# Minibinder design against translation initiation factor IF-1

The target was translation initiation factor IF-1 from Pseudomonadota.

Target sequence: MAKEEMLEFEGVVDEVLPDARCRVKLDNGHMVIAYTSGRMKKNRIRILAGDKVTVEMTPYDLDKGRINFRHKDTRAPTPGSGQRRPPQRRFR

Starting binder sequence: SNRMKEMLLRLIKKLAAQYGNPEAYEIFRREIERIDFSRMSRKEAAQEYVNRYVLAREALEALANQ

All structures were computed models of the target with the binder, and all binding outcomes were predictions, not measurements.

1. L11F + R57K. Predicted affinity was lower than for the starting design, which served as the first template. In that design, Leu11 of binder helix 1 lay against target Leu62, and Arg57 of helix 3 formed a salt bridge with target Asp63. The mutant could not be placed reliably on the target, so its contacts were unknown. Phenylalanine is bulkier than leucine, and lysine keeps the charge of arginine but offers fewer hydrogen bonds. Either difference could have mattered.

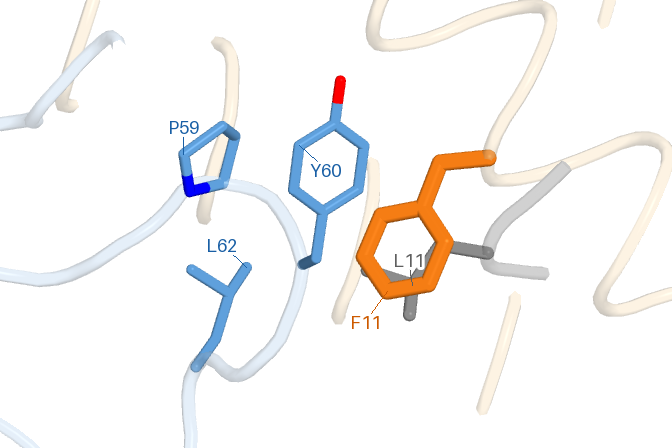
L11F near target Pro59, Tyr60 and Leu62, with the old side chain in gray, the new one in orange and target residues in blue. Throughout, dashed lines are the polar contacts of just the one model drawn; the text goes by what most predictions agree on, which may be fewer bonds.

2. Q47N + R57E. The pair was predicted to be tolerated. In helix 3, Gln47 had only grazed target Phe9 and Asn28, whereas Asn47 hydrogen-bonded to Asn28, which lost its bond to binder Asn51. Glu57 gave up the salt bridge to target Asp63, and binder Leu11 gained contact with target Tyr60. The salt bridge therefore seemed dispensable, although the new contacts may have offset its loss. The template was unchanged.

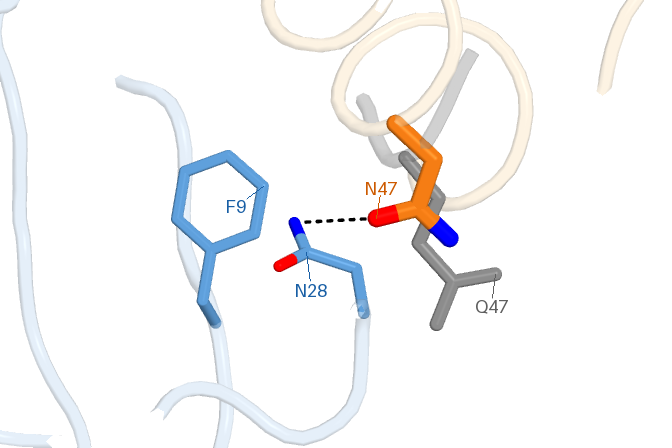
Q47N beside target Phe9 and Asn28.

3. K14R. Predicted affinity stayed about the same. Lys14 in helix 1 had no lasting contact with the target, while Arg14 donated a hydrogen bond to the backbone of target Tyr60. An exposed hydrogen bond competes with water, which may explain why this one added nothing evident. Lys14 was retained.

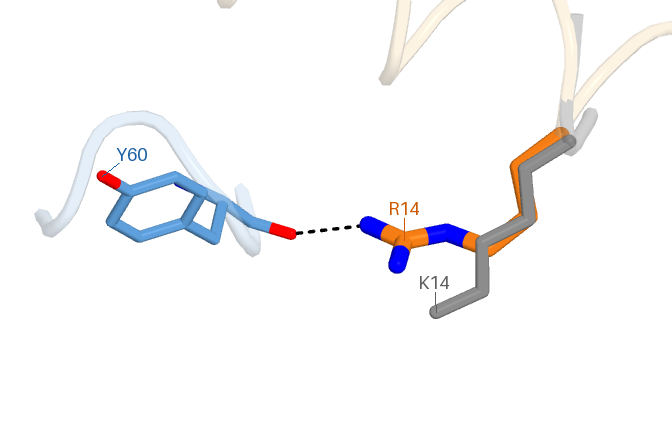
K14R beside target Tyr60.

4. R3F. By the model, this mutant was about as likely to bind as the template. Arg3, near the start of helix 1, had rested against target Glu5 and formed a salt bridge with it. Phe3 instead lay against target Glu4 and Tyr60. Trading a charge pair for aromatic packing appeared to be an even exchange, and the template stayed as it was.

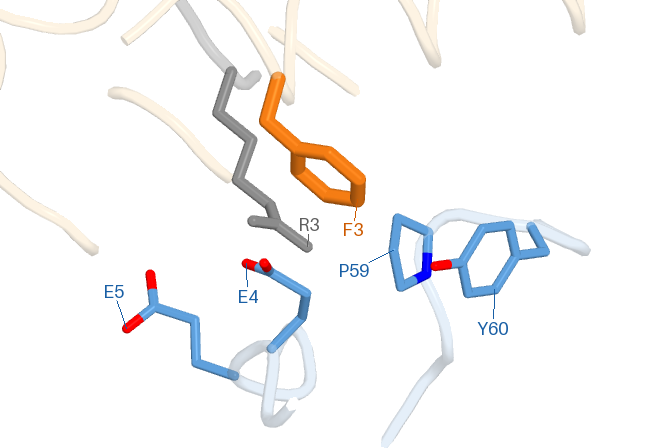
R3F with target Glu4, Glu5, Pro59 and Tyr60.

5. V50E + Y53F. These helix 3 substitutions were predicted to be severely damaging. Val50 had sat among target Phe9, His30 and Leu62, while Tyr53 touched Leu62 and hydrogen-bonded to target Asp63. The model gave no dependable placement for the mutant. Burying a carboxylate in a largely nonpolar patch is usually costly, but Phe53 also lacked the hydroxyl that could bond to Asp63, so the two effects could not be separated. Neither substitution was kept.

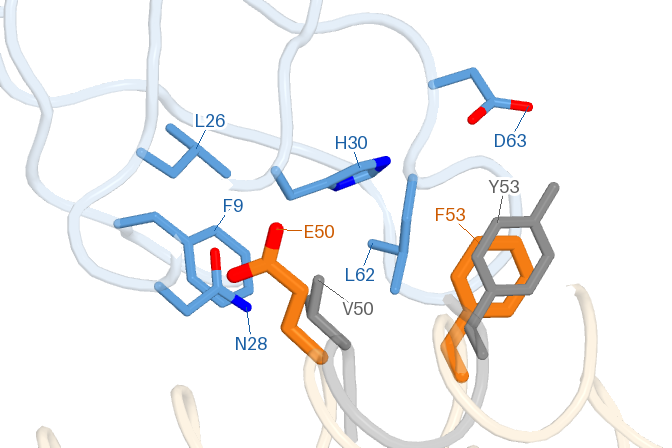
V50E + Y53F among target Phe9, His30, Leu62 and Asp63.

6. L11V. The mutant was predicted to bind more weakly and was dropped. Its position on the target was uncertain, leaving no contacts to compare with that between binder Leu11 and target Leu62. Valine is shorter than leucine and less favorable in a helix, so it may have fallen short of Leu62 or unsettled helix 1. Together with mutant 1, this suggested that hydrophobicity alone might not suffice here.

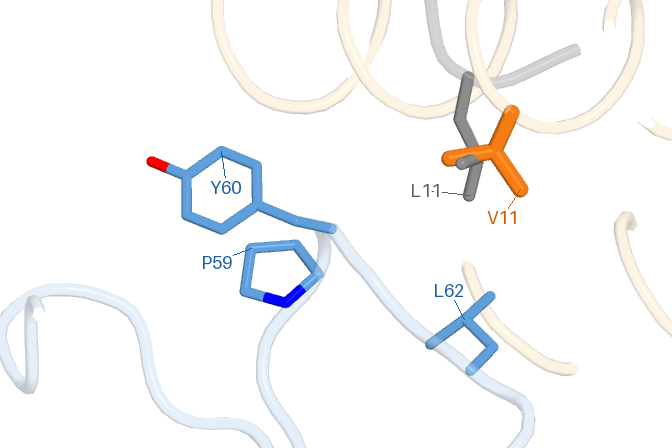
L11V near target Pro59, Tyr60 and Leu62.

7. R3F + V54A. Predicted affinity was much higher, and this mutant became the template. Phe3 exchanged the salt bridge to target Glu5 for packing against target Met1 and Tyr60. In helix 3, Ala54 touched target His30, as Val54 had. Elsewhere, binder Leu11 reached target Tyr60 and binder Tyr53 settled against target Asp63, while binder Met7 lost contact with target Pro59. Because R3F alone had been neutral, the gain pointed to V54A, either by itself or in concert with Phe3. The smaller, helix-favoring alanine may have let helix 3 seat better against His30.

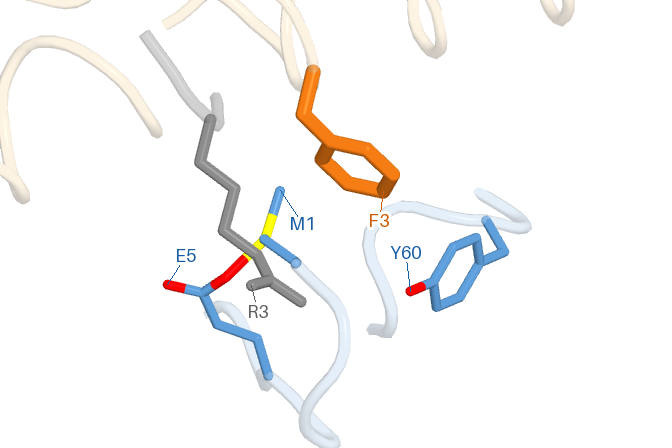
R3F with target Met1, Glu5 and Tyr60.

8. F3M + L11F. The model rated this mutant far less likely to bind. In the template, Phe3 and Leu11 both contacted target Tyr60, with Phe3 also touching target Met1 and Leu11 touching target Leu62. No trustworthy arrangement of the complex emerged, as had happened with both earlier replacements of Leu11. That pattern suggested a need for the shape of leucine, although losing the Phe3 ring may also have contributed. The template was retained.

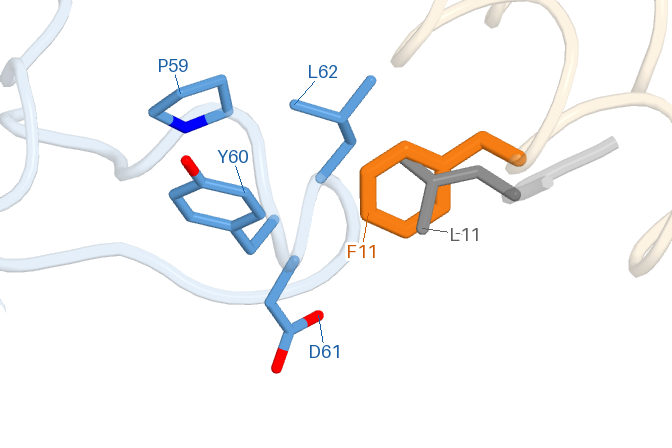
L11F near target Pro59, Tyr60, Asp61 and Leu62.

9. F3M + A54G. The pair was predicted to destabilize the complex and was not carried forward. Met3 did not maintain the contacts that Phe3 had made with target Met1 and Tyr60, and Gly54 only brushed target His30. Binder Arg57 gained a hydrogen bond to the backbone of target Met31, which evidently did not compensate. Both substitutions removed packing, and glycine also tends to loosen a helix, so either could have been responsible.

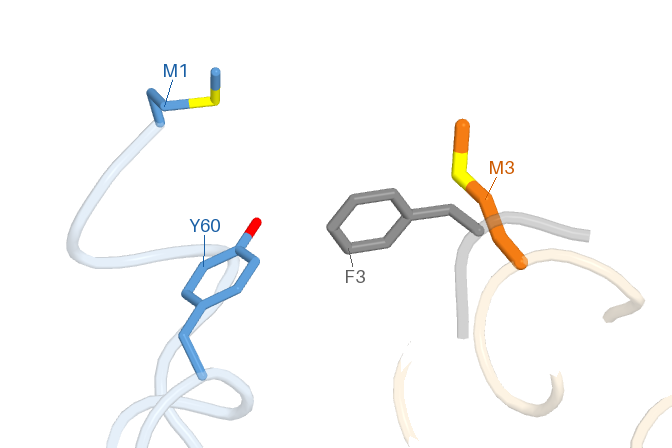
F3M with target Met1 and Tyr60.

10. Y49M. The mutant was predicted to bind more tightly and replaced the template. Tyr49 in helix 3 had contacted target Leu7, Pro59 and Leu62 and hydrogen-bonded to the Pro59 backbone. Met49 kept only the packing against Pro59 and Leu62. However, binder Phe3 and Met7 now touched target Pro59, and binder Ala46 reached target Leu7. A slimmer, flexible side chain may have allowed its neighbors to close in on this nonpolar surface, outweighing the lost hydrogen bond.

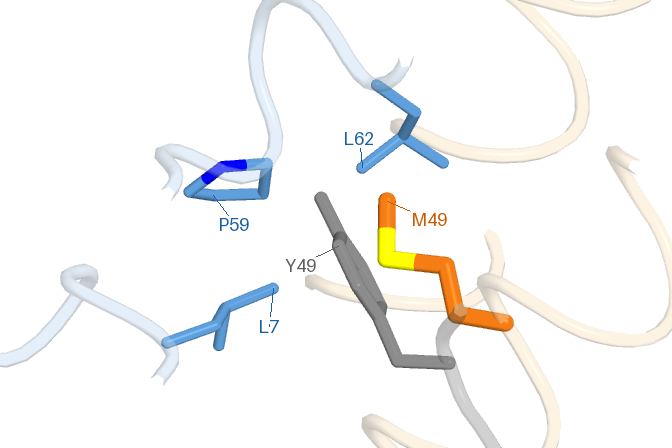
Y49M with target Leu7, Pro59 and Leu62.

11. Q18E + A24I + E58K. This combination was predicted to be advantageous, and all three substitutions entered the template. The positions lay in helices 1, 2 and 3, respectively, and none held a persistent contact with the target before or after. The contacts thus did not explain the result. Effects on the binder's own fold or charge distribution were possible, but no single substitution could be credited.

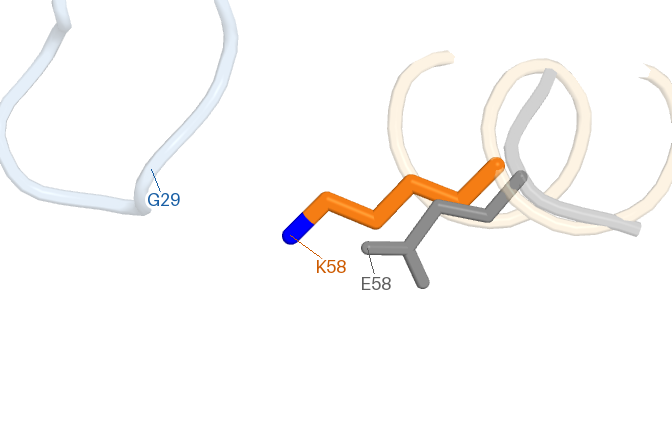
E58K with target Gly29.

12. R42K + A46L. Predicted affinity was far lower, so the template stood. Arg42 in helix 3 had lain against target Glu4 and hydrogen-bonded to its backbone, whereas Lys42 made only a glancing contact with target Leu7. Leu46 touched target Leu7 and Phe9, as Ala46 had, but binder Val50 lost contact with target Leu62. This comparison alone could not distinguish the lost hydrogen bond from crowding at position 46.

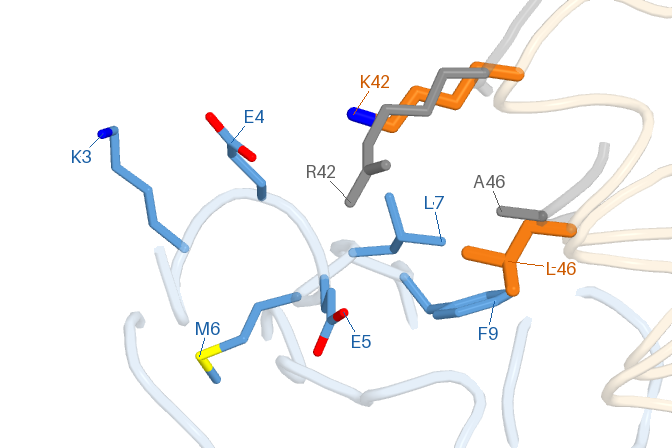
R42K + A46L along target Lys3 to Leu7 and Phe9.

13. V50F. This substitution was predicted to destabilize the complex strongly and was rejected. Phe50 kept the contacts of Val50 with target Phe9 and His30 and extended to target Leu26, Asn28 and Met57. It no longer touched target Leu62, however, and binder Ala46 separated from Phe9. The ring may have been too large for the site, displacing helix 3 even as it reached more of the target. Like mutant 5, this was consistent with a need for a compact nonpolar residue.

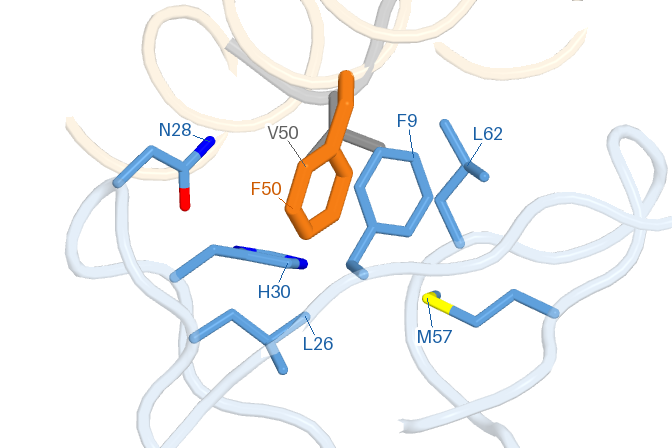
V50F among target Phe9, Leu26, Asn28, His30, Met57 and Leu62.

14. R42K. On its own, this substitution left predicted affinity essentially unchanged. Lys42 skimmed the target from Lys3 to Leu7 without the hydrogen bond and packing that Arg42 had made at target Glu4. Those contacts therefore appeared to contribute little, at least while the positive charge remained, and R42K was unlikely to explain mutant 12. The template kept Arg42.

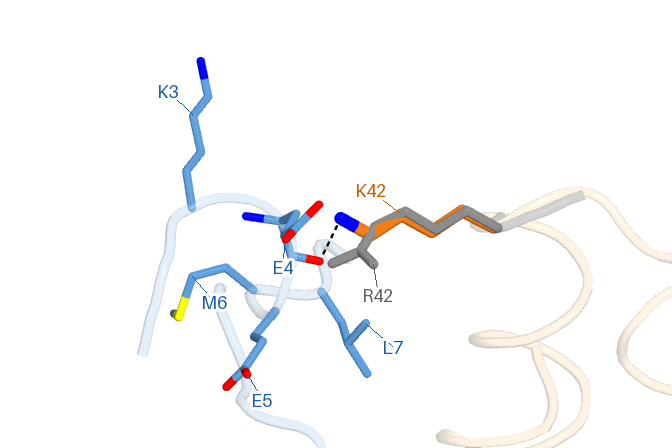
R42K along target Lys3, Glu4, Glu5, Met6 and Leu7.

15. A46L. The mutant was predicted to bind much more weakly, showing that this substitution was enough to account for mutant 12. Ala46 had fitted against target Leu7 and Phe9, but Leu46 contacted only Leu7, and binder Val50 again lost target Leu62. The larger side chain probably acted as a wedge, holding the next turn of helix 3 out of position. Ala46 was retained.

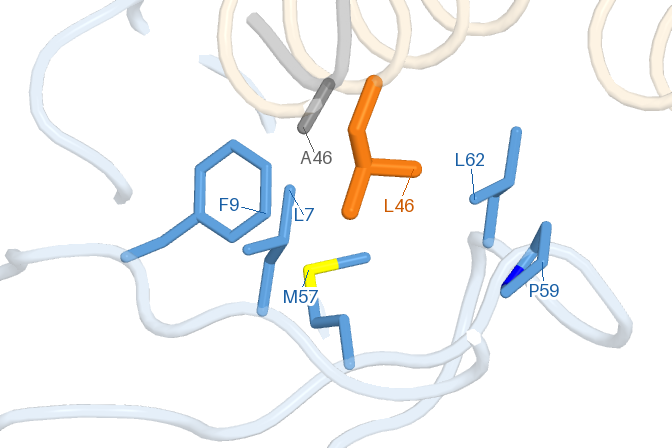
A46L with target Leu7, Phe9, Met57, Pro59 and Leu62.

16. A46S + A54Q. The pair was predicted to be highly damaging and was discarded. Ser46 preserved the contacts with target Leu7 and Phe9, while Gln54 still touched target His30 and added a hydrogen bond to the backbone of target Gly29. The contacts alone did not account for the loss. A hydroxyl against nonpolar residues, or renewed bulk at position 54, might have been unfavorable, but neither substitution was tested separately.

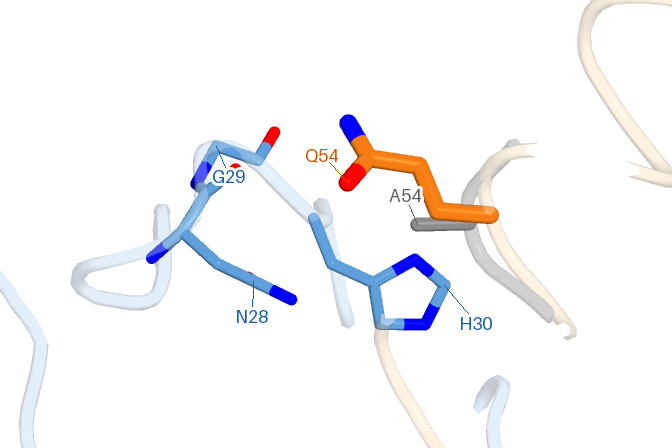
A54Q beside target Asn28, Gly29 and His30.

The best design overall was mutant 11, which carried R3F + Q18E + A24I + Y49M + V54A + E58K. Its interface was modeled with confidence, and its predicted affinity was much higher than that of the starting design.

Final binder sequence: SNFMKEMLLRLIKKLAAEYGNPEIYEIFRREIERIDFSRMSRKEAAQEMVNRYALARKALEALANQ

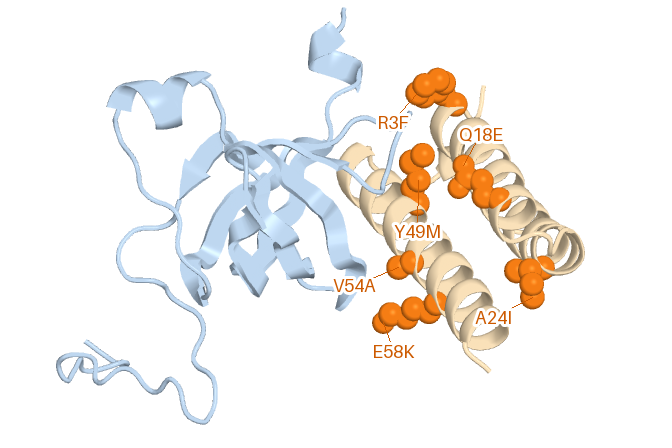
The final complex, with the target in pale blue, the binder in pale orange and side chains that differ from the start as orange spheres.

Overall, the predictions favored a close, mostly nonpolar fit against target Leu7, Phe9, His30, Pro59, Tyr60 and Leu62. On binder helix 3, this meant a small Ala46 against Leu7 and Phe9, a compact Val50 among Phe9, His30 and Leu62, a flexible Met49 against Pro59 and Leu62, and Ala54 against His30. On helix 1, the model favored Leu11 against Tyr60 and Leu62. Phe3 and Met7 also covered Tyr60, although phenylalanine at position 3 had brought no predicted gain by itself.

Polar contacts accompanied this core, from binder Arg42 to target Glu4, binder Asn51 to target Asn28, and binder Tyr53 and Arg57 to target Asp63. Those of Arg42, Asn51 and Arg57 could be lost in some mutants with little predicted cost, and no added hydrogen bond brought a clear benefit. The predictions argued most strongly against extra bulk at binder positions 46 and 50, and also against valine at 11. Phenylalanine at 11, methionine at 3, serine at 46, glutamate at 50, phenylalanine at 53, glycine or glutamine at 54, and lysine at 57 were suspect with less certainty, having appeared only in unfavorable pairs.